Scientist: The target is the ferric uptake regulation protein, from a family of bacterial metal-sensing regulators, and the binder is a 64-residue minibinder.

Target sequence: MTDHTTEQAEWAAALHAHGRRVTKQRLAVLAAVQHHPHSPAEGILAAARKELPELTAQSVYVVLSDLTDLQMLRRFEPPHSPALYETRVGDNHHHAVCISCGKVEDVDCAVGHAPCLTPHWDENSKPMTIQIADVLYQGICQDCQSKQQLPVTSVTQK

Starting binder: GREIRYELFYFDNIIVLIEFVREDGSYELYLYLYDEDDEPDNFTEEQIRRARELAEEFARELLQ

Here is the predicted structure of the unmutated complex.
Amino acid sequence: MTDHTTEQAEWAAALHAHGRRVTKQRLAVLAAVQHHPHSPAEGILAAARKELPELTAQSVYVVLSDLTDLQMLRRFEPPHSPALYETRVGDNHHHAVCISCGKVEDVDCAVGHAPCLTPHWDENSKPMTIQIADVLYQGICQDCQSKQQLPVTSVTQK
Amino acid sequence: GREIRYELFYFDNIIVLIEFVREDGSYELYLYLYDEDDEPDNFTEEQIRRARELAEEFARELLQ
Repeated sequence: MTDHTTEQAEWAAALHAHGRRVTKQRLAVLAAVQHHPHSPAEGILAAARKELPELTAQSVYVVLSDLTDLQMLRRFEPPHSPALYETRVGDNHHHAVCISCGKVEDVDCAVGHAPCLTPHWDENSKPMTIQIADVLYQGICQDCQSKQQLPVTSVTQK
Repeated sequence: GREIRYELFYFDNIIVLIEFVREDGSYELYLYLYDEDDEPDNFTEEQIRRARELAEEFARELLQ
């Protein structure tokens, strides 16, 4: 009978496992990010307000910061963009951003864990234990490529 | 194996998280109560009793 009760119960269990109180604000923010990946805080606030109309921007920023510190959310900041959030964590995935329109897509890490690209340390450096390898690919998405292409008649010469 | 199930209930501005753990033919229930607005935990004995009843009902459904 319940519509999305299983999702909320799983988020509540995760909050509890991280030593956090289960609150309607945290549940609303988690649901908003899960259903709207790669959204900035303003977009997350708008989505969460569909369930909690009185939710404040301050509450959202506090919740997003805390959940990111707990690694329940991942935060990343493409060039010339506000920080974006997602619930996909723990798999060392990467992102691709369109430098023309700002579209962001997930990119699977073929290795699945850091370091997925073996770093070469300077001989004078003390190597770090790498826990995250974050790759941001910058390119041009298919929609933007299509807008820049010449008319179809130029395609006949393959 | 070990089976873990979670469920949420809401009443009286309370969030009840139920953790059902089943292993080798026996089970345990854990209840965690939170004020929905994150106010201090001043739950009445009646509220706690009602939460326990919800948890026991949830467990009965899983054991069928």

Where does the binder sit?

Colleague: Its three strands lie against a target helix bearing Gln8, Ala9, Ala12, Ala13 and His16. They extend to the target stretch from Arg21 to Lys24, which also meets an acidic binder loop. All structures and outcomes here are computed predictions, not measurements.

Scientist: We compare each mutant with the incumbent, the best design so far. What about Glu36Ser+Glu39Ser? Both loop glutamates hydrogen-bond through their backbones, Glu36 to target Lys24 and Glu39 to target Arg21.

Colleague: Predicted binding is about the same, so the incumbent stays. Ser36 keeps its backbone bond, Ser39 only grazes Arg21, and binder Tyr10 loses a hydrogen bond to target Gln8. Neither carboxylate seems essential.

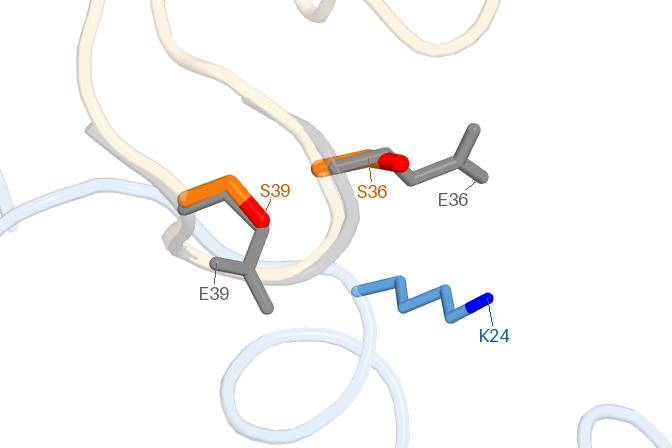
Glu36Ser+Glu39Ser near target Lys24, with old side chains gray, new ones orange and target residues blue. Each close-up shows one of several predicted models, with close polar atoms joined by dashes; some don't hold up in repeat predictions, and the text doesn't count them.

Scientist: And Tyr34Ser? This third-strand tyrosine hydrogen-bonds to target His16 and rests against Arg21 and Val22.

Colleague: It is predicted to impair binding severely. No reliable pose emerges, but serine is probably too short to bridge the target's helix and loop as the ring does.

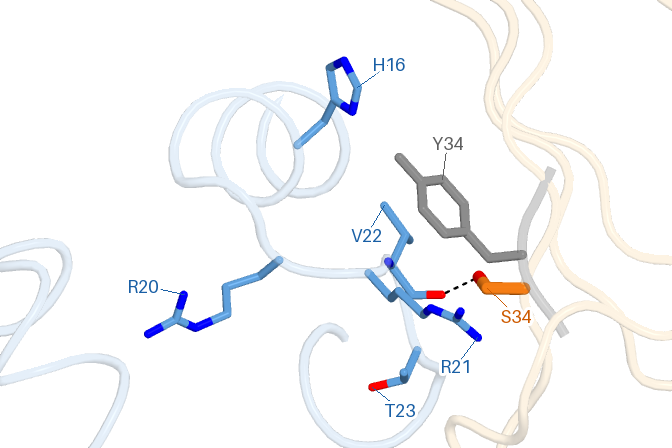
Tyr34Ser with target His16, Arg21 and Val22.

Scientist: Ile15, on the second strand, touches target Val22 and Thr23. What does Ile15Phe do?

Colleague: It is predicted to improve binding and becomes the incumbent. The ring keeps both contacts and reaches target Lys24 and Leu27. That broader nonpolar coverage apparently outweighs losing the Tyr10 hydrogen bond and two links to Lys24, the backbone bond from binder Glu36 and the salt bridge from Asp37.

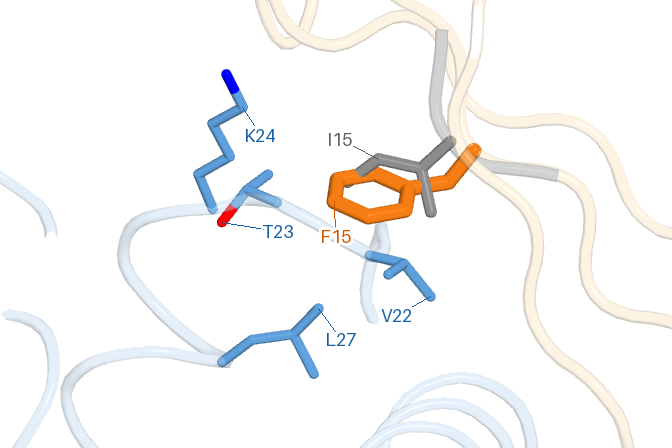
Ile15Phe with target Val22, Thr23, Lys24 and Leu27.

Scientist: Phe15His offers a different ring to that same patch. How does it fare?

Colleague: This mutant is expected to be a far weaker binder. It adopts another pose, with His15 only brushing target Arg20, Arg26, Val62 and Asp66. A smaller, polar ring likely suits the valine and leucine poorly.

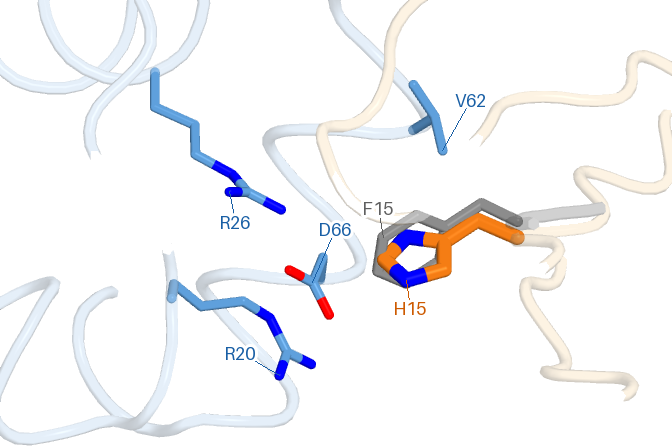
Phe15His with target Arg20, Arg26, Val62 and Asp66, the earlier binder superposed on the mutant's pose.

Scientist: What about Glu36Trp, where the loop glutamate leans on target Lys24?

Colleague: That is predicted to diminish binding. Trp36 touches target Lys24 and Leu52, and binder Asp37 regains its salt bridge, so the contacts do not explain the decline.

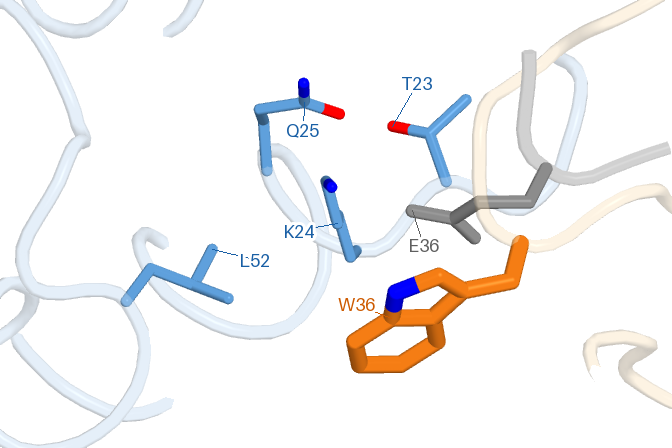
Glu36Trp with target Thr23, Lys24, Gln25 and Leu52.

Scientist: Leu8, on the first strand, nestles against target Gln8, Ala9 and Ala12. What happens with Leu8Tyr?

Colleague: It is predicted to impair binding greatly, and the binder cannot be placed with confidence. The small alanines presumably let the helix approach closely, leaving room for leucine but not for a long ring with a polar tip.

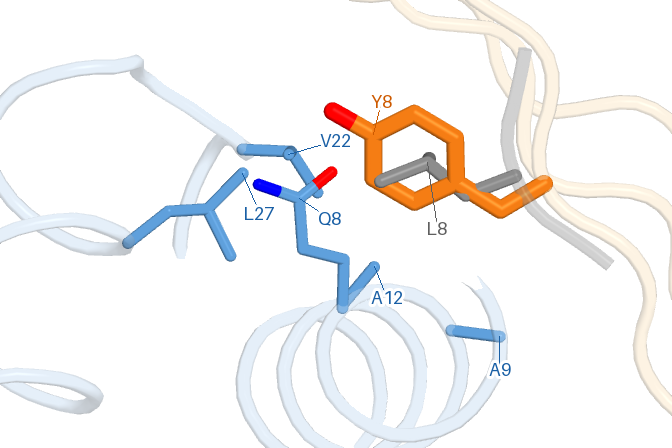
Leu8Tyr with target Gln8, Ala9 and Ala12.

Scientist: Consider Tyr32Gln+Glu36Trp. Third-strand Tyr32 lies against target His16, and Glu36 against Lys24.

Colleague: The pair is expected to make a much weaker binder. Both contacts persist, Trp36 also reaches target Met1, and the Asp37 salt bridge returns. Since Glu36Trp alone costs less, losing the aromatic ring beside His16 probably adds to the damage.

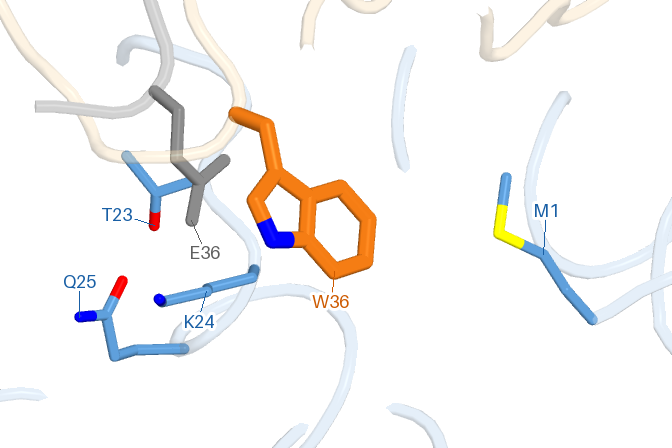
Glu36Trp in the double mutant, with target Met1, Thr23, Lys24 and Gln25.

Scientist: Glu39Gly removes a loop side chain where the backbone bonds to target Arg21. What follows?

Colleague: It is predicted to boost binding and joins Phe15 in the incumbent. The Arg21 bond stays, binder Glu36 recovers its backbone bond to target Lys24, and Asp37 forms both the Lys24 salt bridge and a hydrogen bond to target Gln25. Glycine allows unusual backbone angles, which may let the whole loop settle better.

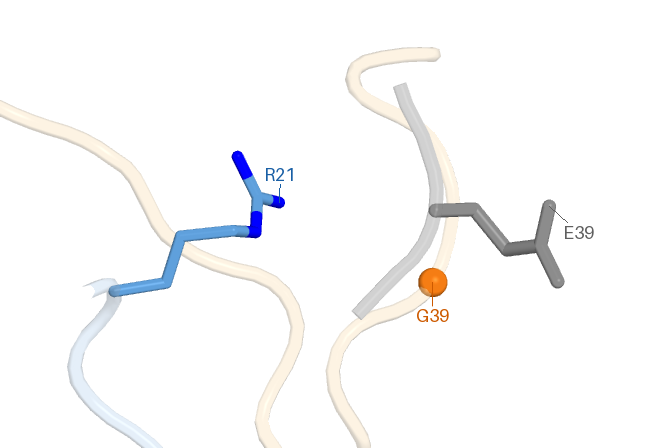
Glu39Gly with target Arg21.

Scientist: Glu36 now touches target Lys24 and bonds with it backbone to backbone. What if Glu36Asp shortens the side chain?

Colleague: A weaker binder is expected. Asp36 makes a salt bridge to Lys24 and a hydrogen bond to its backbone, but the backbone pairing goes. Binder Asp37 loses its bonds to Lys24 and Gln25, and Asp38 leaves target Thr23. The new bridge seems to come at its neighbours' expense.

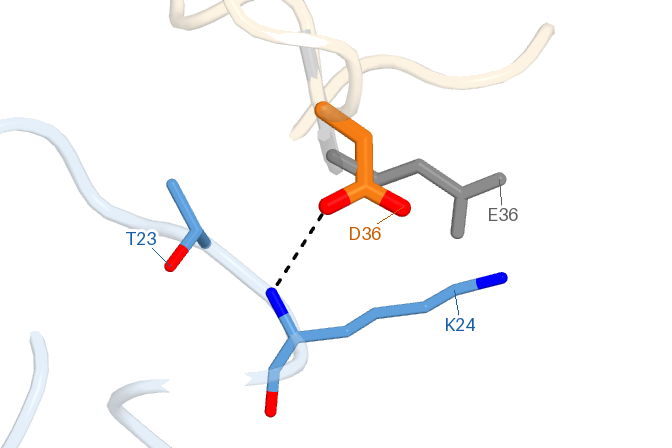
Glu36Asp with target Thr23 and Lys24.

Scientist: How about Phe9Asp, on the first strand, where the ring contacts target His4?

Colleague: It is predicted to diminish binding sharply, with no dependable pose. Aspartate removes a nonpolar surface and is a poor strand former, so the binder's own fold may suffer too.

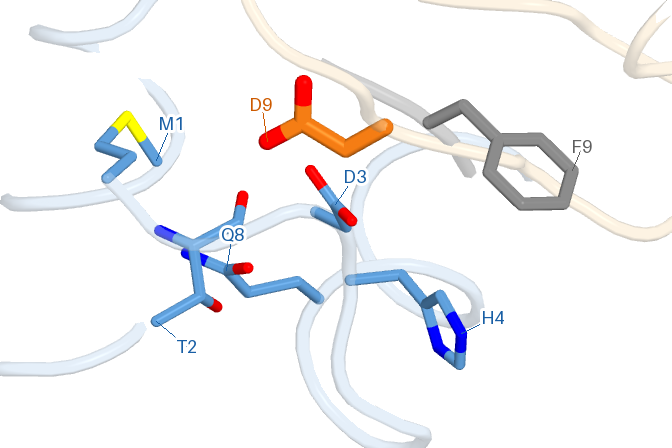
Phe9Asp superposed on the earlier pose, with target Met1 through His4 and Gln8.

Scientist: Phe15 spans target Val22, Thr23, Lys24 and Leu27. What does the reversal, Phe15Ile, do with Gly39 present?

Colleague: It is predicted to impair binding. Isoleucine reaches only Val22 and Thr23, and binder Asp37 loses target Gln25, although Tyr10 regains its hydrogen bond. The ring's reach appears to matter with either loop.

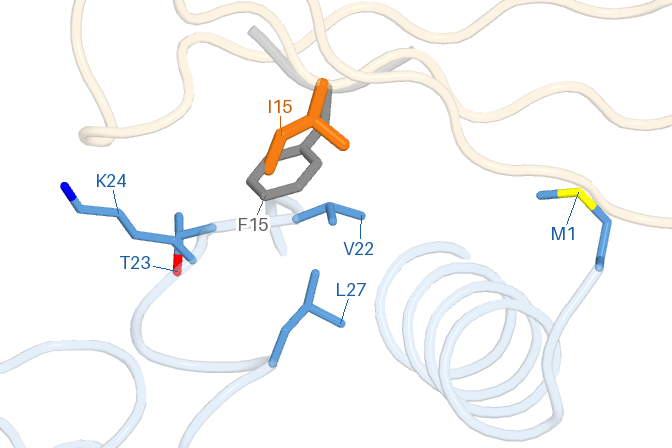
Phe15Ile with target Val22, Thr23, Lys24 and Leu27.

Scientist: And Tyr6Leu? That first-strand tyrosine covers target Ala13.

Colleague: The mutant is expected to be a far weaker binder. Leu6 still touches Ala13, but binder Leu17 loses contact with target His16. The ring may help seat the sheet, though this small contact change hardly explains so large an effect.

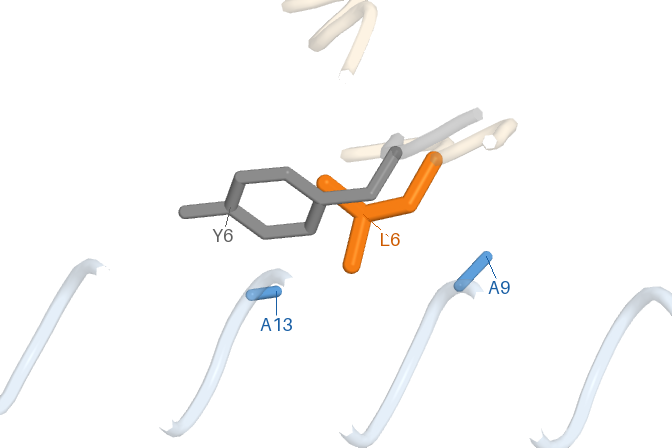
Tyr6Leu with target Ala9 and Ala13.

Scientist: Take Glu7Ala+Glu36Trp. First-strand Glu7 touches and hydrogen-bonds to target His4, while Glu36 pairs with the Lys24 backbone.

Colleague: Together they are predicted to improve binding, and both enter the incumbent. Ala7 gives up His4 and only skims target Ala9, while Trp36 keeps the backbone bond and packing at Lys24. These contacts do not explain the gain. Neither mutation can take sole credit, because the single Glu36Trp mutant lacks Gly39.

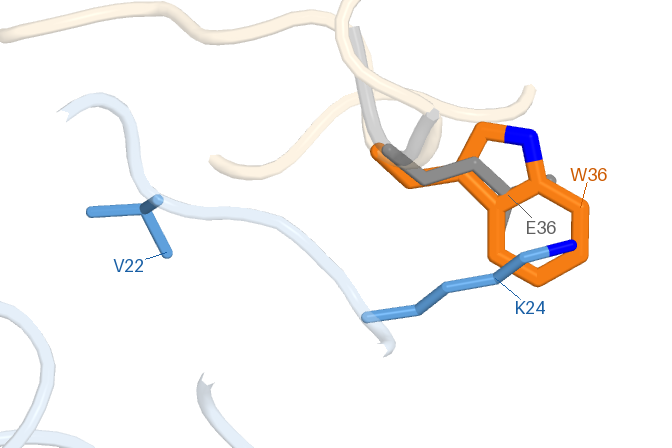
Glu36Trp from Glu7Ala+Glu36Trp, with target Val22 and Lys24.

Scientist: What of Asp37Arg+Asp38Glu in the loop? Asp37 bonds to target Lys24 and Gln25, and Asp38 has a salt bridge to Arg21 and touches Thr23.

Colleague: They are predicted to diminish binding greatly. Arg37 finds no lasting partner, Glu38 touches Arg21 but bridges to target Arg26 instead, and binder Trp36 loses Lys24, which Tyr10 now meets. A positive charge probably clashes with this basic stretch, though the longer acid may contribute.

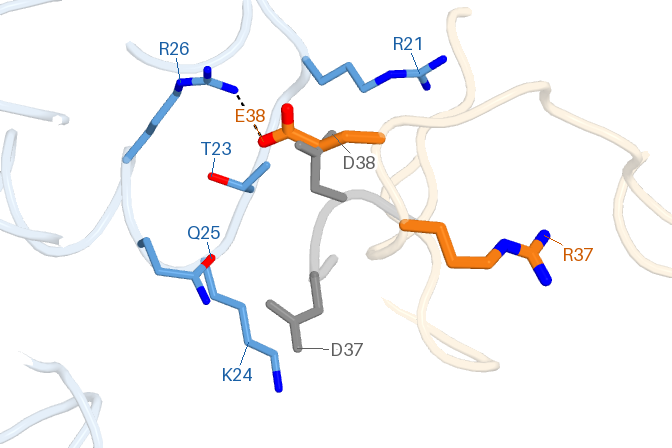
Asp37Arg+Asp38Glu with target Arg21 and Thr23 through Arg26.

Scientist: Asp35, on the third strand, makes only glancing contact with target Arg21 and Val22. How does Asp35Tyr do?

Colleague: It is expected to give a much weaker binder. Tyr35 itself hardly meets the target, but binder Asp38 loses Arg21 and Thr23, and Asp37 loses Gln25. Asp35 may therefore help shape the adjoining loop.

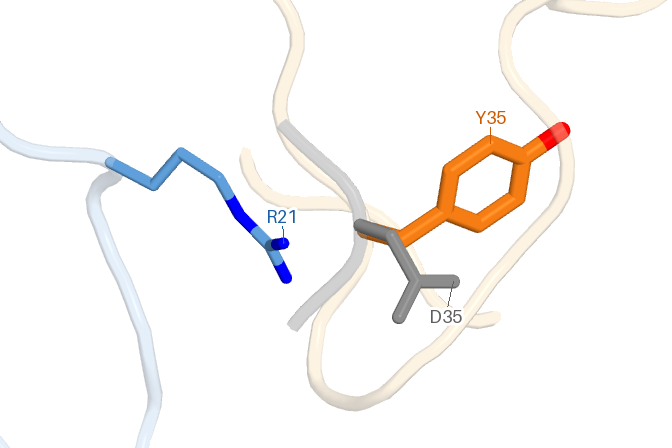
Asp35Tyr with target Arg21.

Scientist: Trp36 rests on target Lys24 and pairs with its backbone. What about Trp36His?

Colleague: Binding is predicted to be essentially unchanged, so Trp36 stays. Histidine keeps both interactions, although binder Asp37 loses its salt bridge. The larger ring seems unnecessary here.

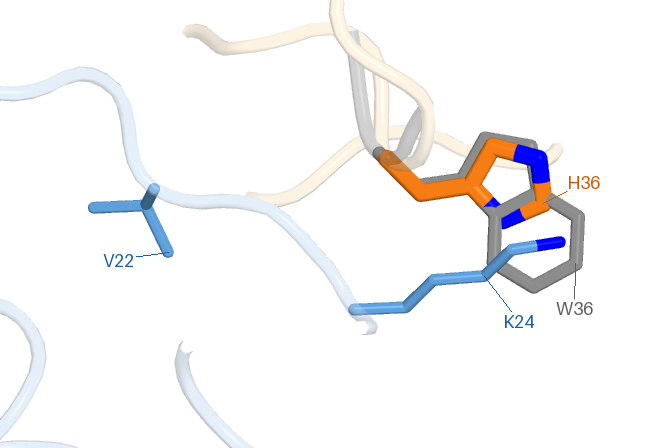
Trp36His with target Val22 and Lys24.

Scientist: And Tyr10Val? In the incumbent, this first-strand tyrosine just brushes target Met1 and Thr2.

Colleague: Predicted binding holds level, and the incumbent keeps tyrosine. Val10 settles against target His4. Valine suits strands, and there is probably little interface here to lose.

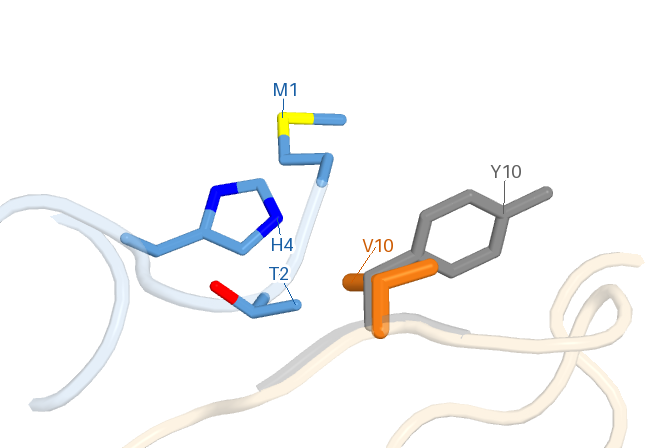
Tyr10Val with target Met1, Thr2 and His4.

Scientist: Gly39 bonds to target Arg21 through its backbone. What does Gly39Ser do?

Colleague: It is predicted to impair binding severely. That bond survives, but binder Trp36 loses its backbone bond to target Lys24, and Asp37 loses its Lys24 packing and Gln25 bond. Both serine and glutamate trail glycine, suggesting that even a small side chain restricts this loop.

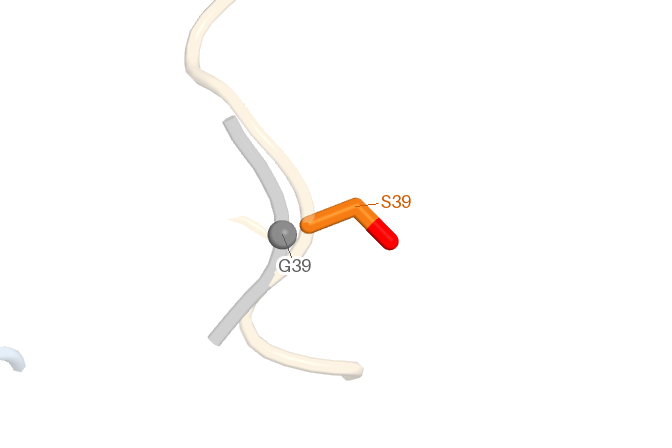
Gly39Ser, with no target residue near enough to be drawn.

Scientist: Which design is best overall?

Colleague: The one carrying Glu7Ala+Ile15Phe+Glu36Trp+Glu39Gly. It is expected to be a far stronger binder than the start, and its interface is modelled with confidence.

Its sequence: GREIRYALFYFDNIFVLIEFVREDGSYELYLYLYDWDDGPDNFTEEQIRRARELAEEFARELLQ

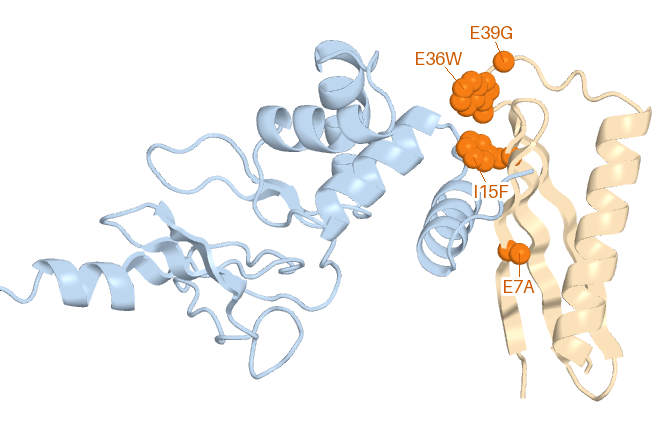
The whole final complex, with the target pale blue, the binder pale orange and side chains that differ from the start as orange spheres.

Scientist: So what does this target want from a binder?

Colleague: The predictions favor a nonpolar and aromatic sheet face. Binder Tyr6, Leu8 and Leu17 cover the target helix's alanines, Tyr32 and Tyr34 meet target His16, and Phe15 reaches from target Val22 to Leu27. Binder Phe9 is also worth keeping.

Against target Arg21 and Lys24, they favor an acidic loop, with salt bridges from Asp37, Asp38 and Asp41, and with Asp35 and Gly39 apparently supporting its shape. Binder position 10 accepts tyrosine or valine, and position 36 accepts tryptophan or histidine alongside Ala7 and Gly39.

They disfavor trading the binder's tyrosines at 6, 32 and 34 for smaller side chains, and placing tyrosine at 8 or 35, aspartate at 9 or 36, a polar ring at 15, a side chain at 39 or, probably, a positive charge at 37.